Interviewer: This site on the bacterial enzyme GlmU mixes hydrophobic strands with loops that carry polar and charged groups. How does a minibinder cover the first while accommodating the second? Here are the sequences.

Target: MEMKNATIGEGTKVPHLSYVGDATIGDHTNIGAASVFVNYDGVAKHHTTIGSHCRTGSDNMFVAPVTVGDGVYTAAGSVITKDVPSGSLAVARGQQRNIEGWVARKRPGSAAAQAAQASSQEHDGQS

Starting binder: SERYEVILEVGKTVDVLTLARAARIFARWARHQGESDPDARLRMDDDDPEEIRLYGIFRREPDPDDLARLRRILRRRYGDRVSVRLRRARDQ

In silico complex, binder last:
Amino acid sequence: MEMKNATIGEGTKVPHLSYVGDATIGDHTNIGAASVFVNYDGVAKHHTTIGSHCRTGSDNMFVAPVTVGDGVYTAAGSVITKDVPSGSLAVARGQQRNIEGWVARKRPGSAAAQAAQASSQEHDGQS
Amino acid sequence: SERYEVILEVGKTVDVLTLARAARIFARWARHQGESDPDARLRMDDDDPEEIRLYGIFRREPDPDDLARLRRILRRRYGDRVSVRLRRARDQ
């Protein structure tokens, strides 16, 4: 793969047919093949953040600025243009939609589900 | 040794979603071309004030029919707002 202004966490895999520019990716995330981080909007460069324990599909485009939380799945062929909450499945092969809570329901006990749960507890501020 | 570069060019006046969608088509095509090429790479160049370029870099020449198909798909959807070139280059 090619990387420019990128920070990649421990245990994260990025295939050789991907371009990662102006991005921060957390720990133990699997990036799909042929992913491109689109860091330019015609005016300026922007940053993409992807959290930990994510599994992104092949042929995904991440259009900066965008923040993808922890424990996120993205469907193959998606063009990600809006933030993706932790624990969501993002499907954007047309208009992006986020199915919140999907990872906890469909992949219970996974590292992704645990990462999403941890982020939700921290964000909610409740005990 | 030889390398082949397939270059998607998109004018910077094109909106970012059109860029992203054209890039997706190109990247998917490049993944297919590079499936058995361990040195295959994608690279983006956005420093030019007029153009954004996405490079698919391969050790083997792409199948001419597959390249023609890519050009046809992109031309049908985006017209002259995008273009695809093939360039042969050599390493030192």

Designer: We can follow that one step at a time. Every structure and outcome here comes from computational prediction, and none is measured.

Interviewer: Start with L42Y in the binder's second strand.

Designer: Leu42 rests against the target's Leu17 and Ser18. With tyrosine, computed binding drops sharply, and the binder has no reliable placement. The ring is probably too bulky for the space.

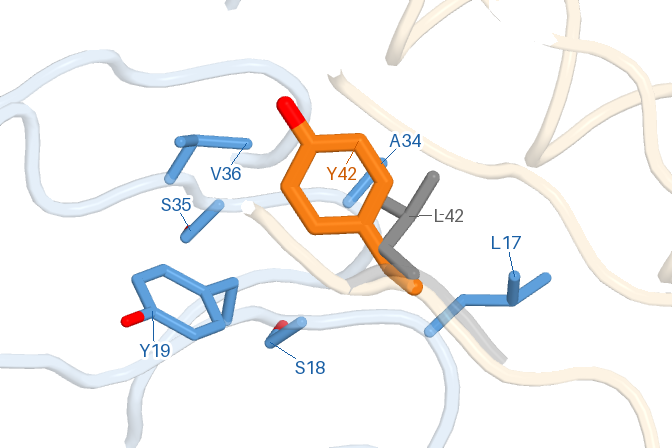
L42Y, overlaid on the parent's pose near target Leu17 and Ser18, with the old side chain gray, the new one orange and target residues blue. Here and below, any dashes link polar atoms that lie close in one sampled model; some don't hold up in repeat predictions, and the text doesn't count them.

Interviewer: And L42N, at the same contact?

Designer: Asparagine is predicted to impair binding severely, leaving the pose uncertain. It is close to leucine in size, so the likely cost is a polar amide in a hydrophobic contact.

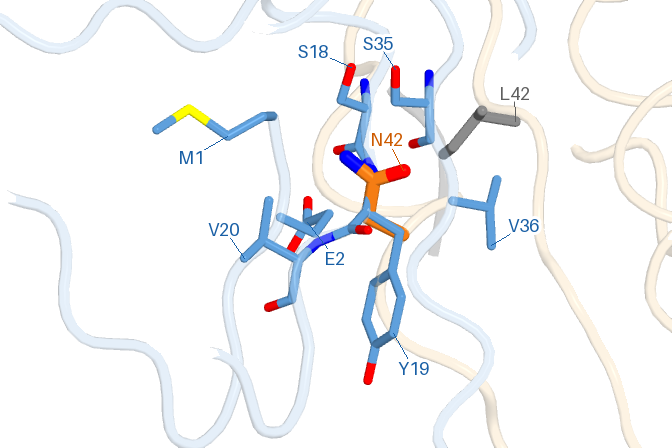
L42N, overlaid on the parent's pose near target Ser18 and Tyr19.

Interviewer: What about R28L in the first helix?

Designer: Arg28 lies against the target's Asp59. Computed binding goes down, and no dependable pose emerges. A branched, greasy side chain may be a poor neighbor for that carboxylate.

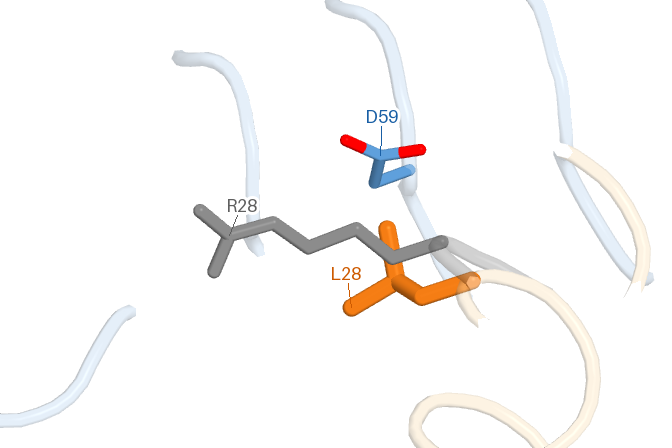
R28L beside target Asp59.

Interviewer: How does L42V fare against the target's Leu17 and Ser18?

Designer: Computed binding falls steeply, with no settled pose. Valine is hydrophobic but shorter and branched nearer the backbone, which suggests that reach and shape matter too.

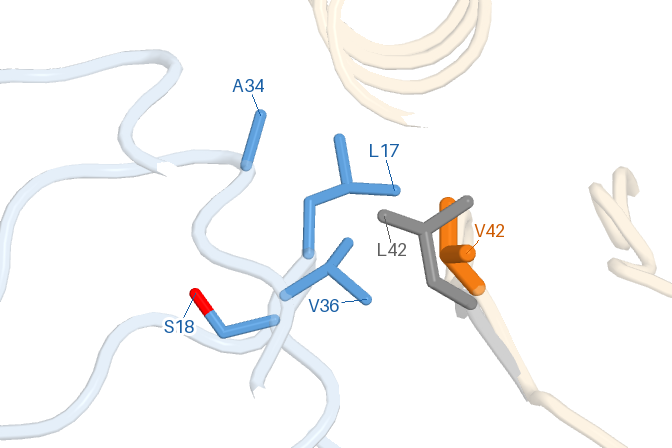
L42V, overlaid on the parent's pose near target Leu17, Ser18 and Ala34.

Interviewer: D46T changes a binder loop. What does the aspartate touch?

Designer: It forms a salt bridge with the target's Lys45. Threonine is predicted to improve binding greatly, and joins the parent sequence. Thr46 sits against the target's Tyr40, and its methyl group may suit that ring better than a charge does. The binder's Arg31, Leu42 and Met44 gain contacts with Ser58, Ala34 and Val38, respectively. Its Arg24 loses a hydrogen bond to Gly77's backbone, and its Ala40 loses contact with Leu17.

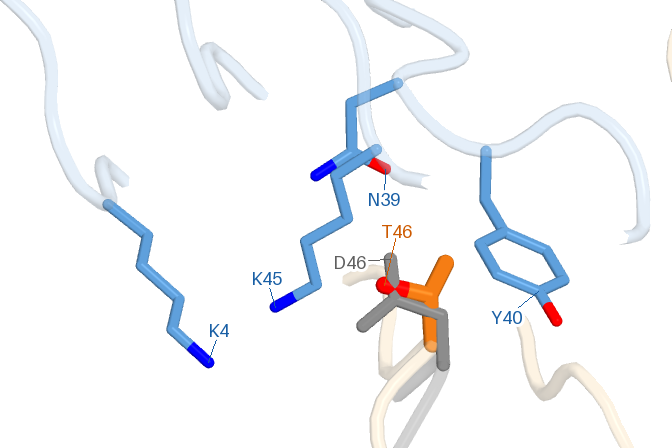
D46T with target Tyr40 and Lys45.

Interviewer: What happens with A27Y?

Designer: Ala27, in the binder's first helix, meets the target's Ala34. Tyrosine is predicted to impair binding badly, and the pose becomes unreliable. Two alanines in contact imply a close approach, probably too close for a ring.

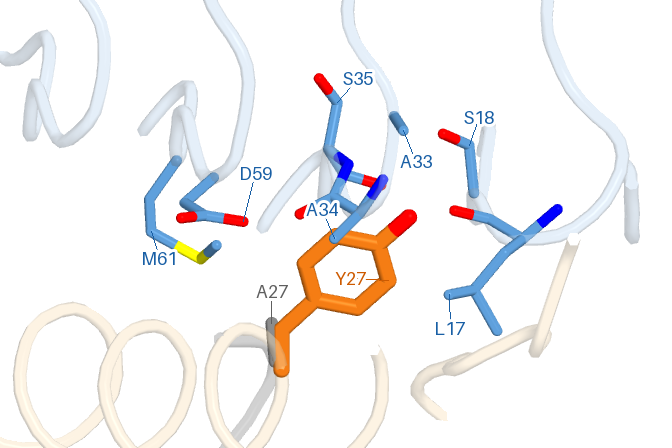
A27Y, overlaid on the parent's pose near target Ala33 and Ala34.

Interviewer: And G11D, in the first strand?

Designer: Gly11 has no lasting contact with the target. Computed binding goes up, so the mutation is carried forward. Asp11 makes no steady contact either, and the binder's Met44 loses its contact with Val38. The contacts don't explain this gain.

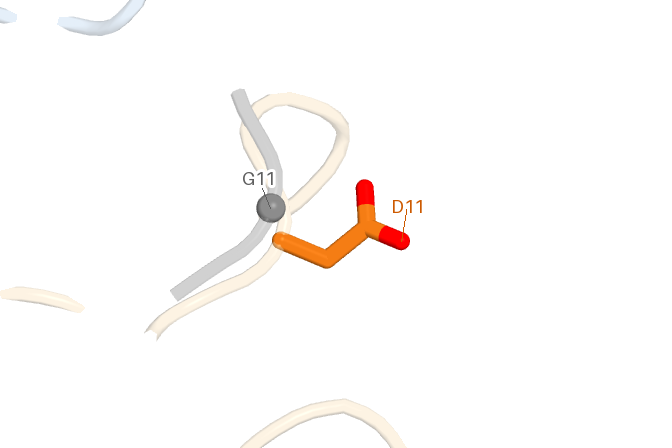
G11D, with no target residue near enough to show.

Interviewer: Take A23M+G34A, both in the first helix.

Designer: Ala23 only grazes the target's Met61, and Gly34 touches nothing consistently. The pair is predicted to improve binding, and both enter the parent sequence. Met23 reaches the target's Val38, which the binder's Leu19 no longer touches, and the new Ala34 brushes Leu17. The binder's Arg24 gains a hydrogen bond to Arg93's backbone. Methionine may fill a hydrophobic gap and alanine may steady the helix, but neither can be credited separately.

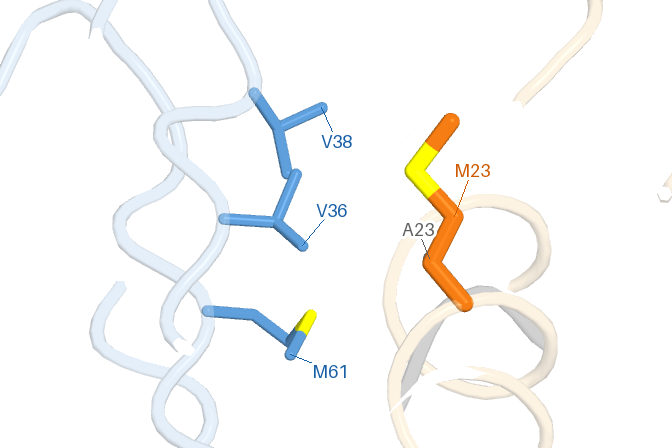
A23M with target Val36, Val38 and Met61.

Interviewer: What does R28A do where the arginine meets the target's Asp59?

Designer: Computed binding is essentially unchanged, so the parent keeps arginine. Ala28 still touches Asp59, and the binder's Arg24 now does too, while losing hydrogen bonds to the backbone of Gly77 and Arg93. A positive charge at 28 seems dispensable. Leucine's trouble may have been its shape, though it had an earlier parent.

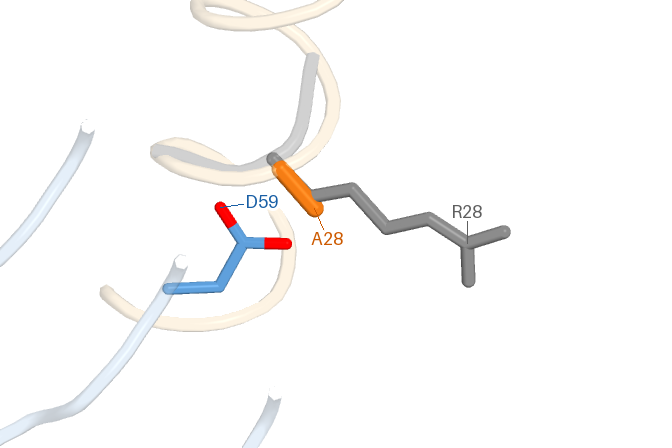
R28A beside target Asp59.

Interviewer: How about A20Y in that helix?

Designer: Ala20 lightly touches the target's Val38, Met61, Val63 and Val79. Computed binding goes down a long way, with no trustworthy pose. Although those neighbors are hydrophobic, there is probably little room among them.

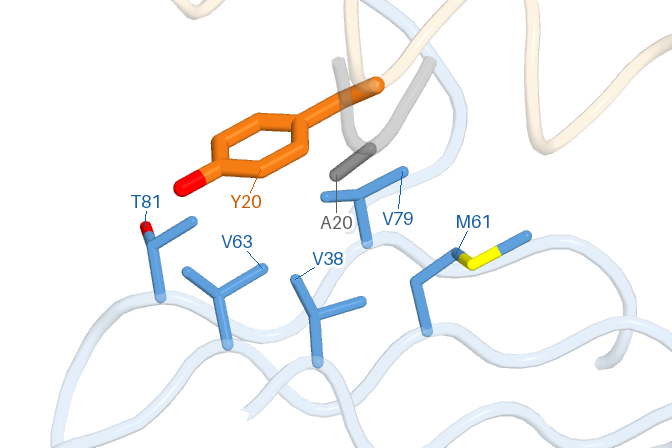
A20Y with target Val38, Met61, Val63 and Val79.

Interviewer: And L42H?

Designer: Leu42 now touches the target's Ala34 as well as Leu17 and Ser18. Histidine is predicted to impair binding heavily, and the placement is uncertain. A flat, polar ring presumably can't reproduce leucine's fit.

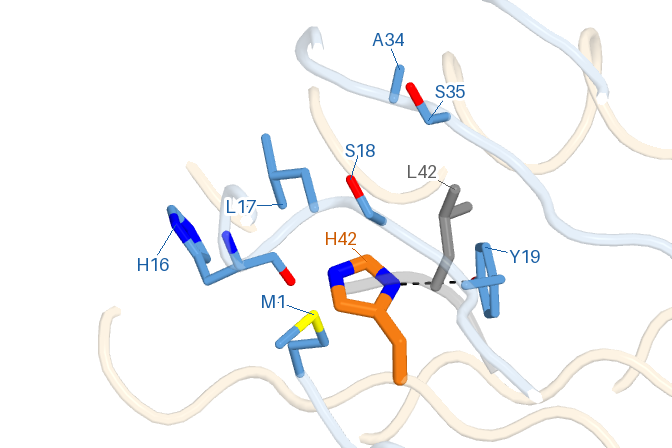
L42H with target Leu17, Ser18 and Ala34.

Interviewer: What about V6A+I52V?

Designer: Val6, in the binder's first strand, has no steady target contact, while Ile52, in the third, leans on the target's Tyr40. Computed binding holds about level, and the parent stays. Ala6 remains out of contact and Val52 still meets Tyr40, so that contact apparently tolerates one less carbon.

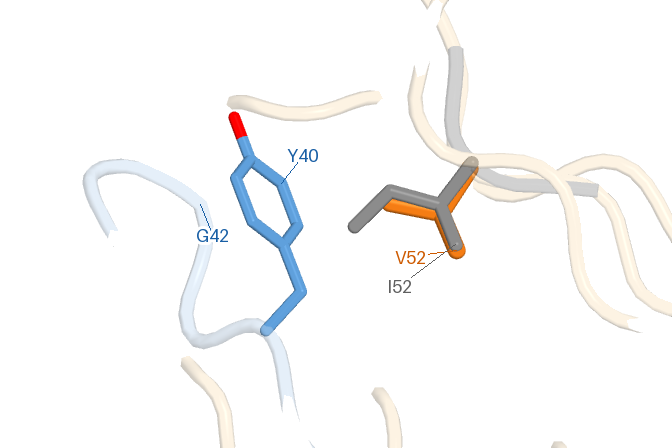
I52V with target Tyr40 and Gly42.

Interviewer: And M23V+A40H?

Designer: Met23 rests on the target's Val38, and Ala40, in a binder loop, skims His16 and Leu17. Together the mutations send computed binding far down and leave the pose unresolved. Valine may fall short, histidine may crowd the target, or both.

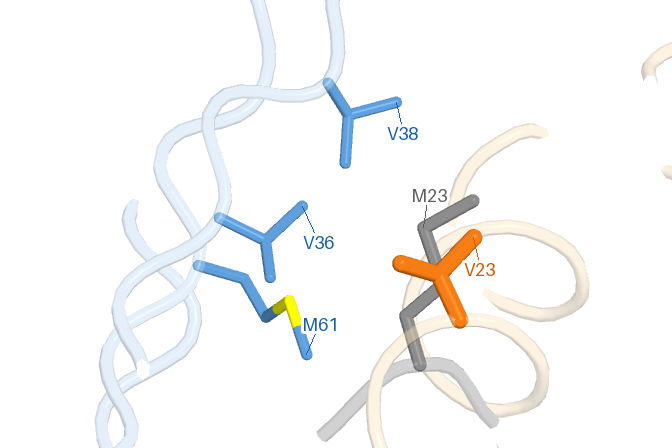
M23V with target Val36, Val38 and Met61.

Interviewer: What does A20M do among the target's Val38, Met61, Val63 and Val79?

Designer: It is predicted to impair binding drastically, again without a reliable pose. Methionine is flexible and nonpolar, so taken with tyrosine, this points to size as the problem.

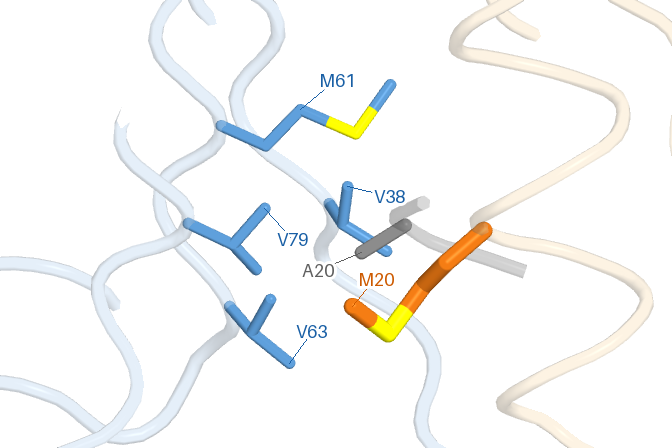
A20M with target Val38, Met61, Val63 and Val79.

Interviewer: How does D15P turn out?

Designer: Asp15 sits in a binder loop without sustained target contact. Computed binding hardly moves, and proline isn't adopted. Pro15 also stays clear of the target, while the binder's Lys12 gains a contact with Gly42. The loop seems to accept the added rigidity.

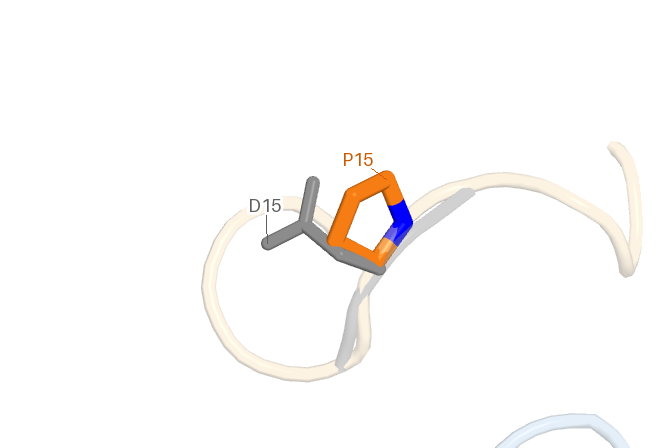
D15P, with no target residue within drawing range.

Interviewer: And R31E+L42Q?

Designer: Arg31, in the binder's first helix, forms a salt bridge with the target's Asp59 and touches Ala33, Ala34 and Ser58. Leu42 meets Leu17, Ser18 and Ala34. Computed binding plunges, and the pose is in doubt. Glutamate could repel Asp59, and glutamine makes a hydrophobic contact polar. Since the other replacements of Leu42 are costly alone, this step can't establish Arg31's importance.

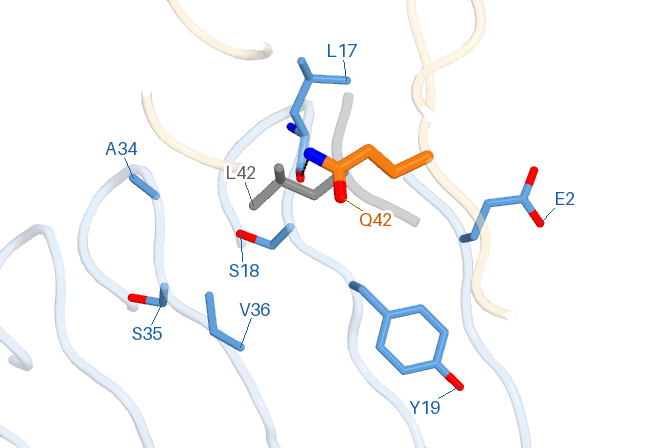
L42Q, overlaid on the parent's pose near target Leu17, Ser18 and Ala34.

Interviewer: Which design comes out best overall?

Designer: The one carrying G11D+A23M+G34A+D46T. It is predicted to bind far better than the starting binder, with a confidently modelled interface.

Final binder: SERYEVILEVDKTVDVLTLARAMRIFARWARHQAESDPDARLRMDTDDPEEIRLYGIFRREPDPDDLARLRRILRRRYGDRVSVRLRRARDQ

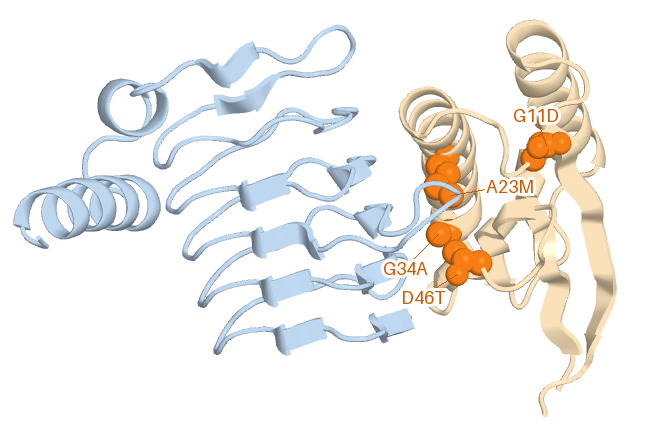
The final complex, with the target pale blue, the binder pale orange and the changed side chains as orange spheres.

Interviewer: So what does this target want from a binder?

Designer: The predictions favor a close, largely hydrophobic fit. They keep leucine at binder position 42, against the target's Leu17, Ser18 and Ala34, and alanine at 20 and 27. They favor threonine over aspartate at 46, which joins Lys12 and Ile52 around the target's Tyr40. Met23 covers Val38, though its support comes only from paired mutations, and Asp11 helps for reasons that are unclear.

The modelled polar contacts include the binder's Arg31 with Asp59, Arg24 with the backbone of Gly77 and Arg93, and Arg41 with His16, none probed alone. The predictions argue against bulk at 20 and 27, leucine at 28, and shorter, polar or aromatic replacements at 42.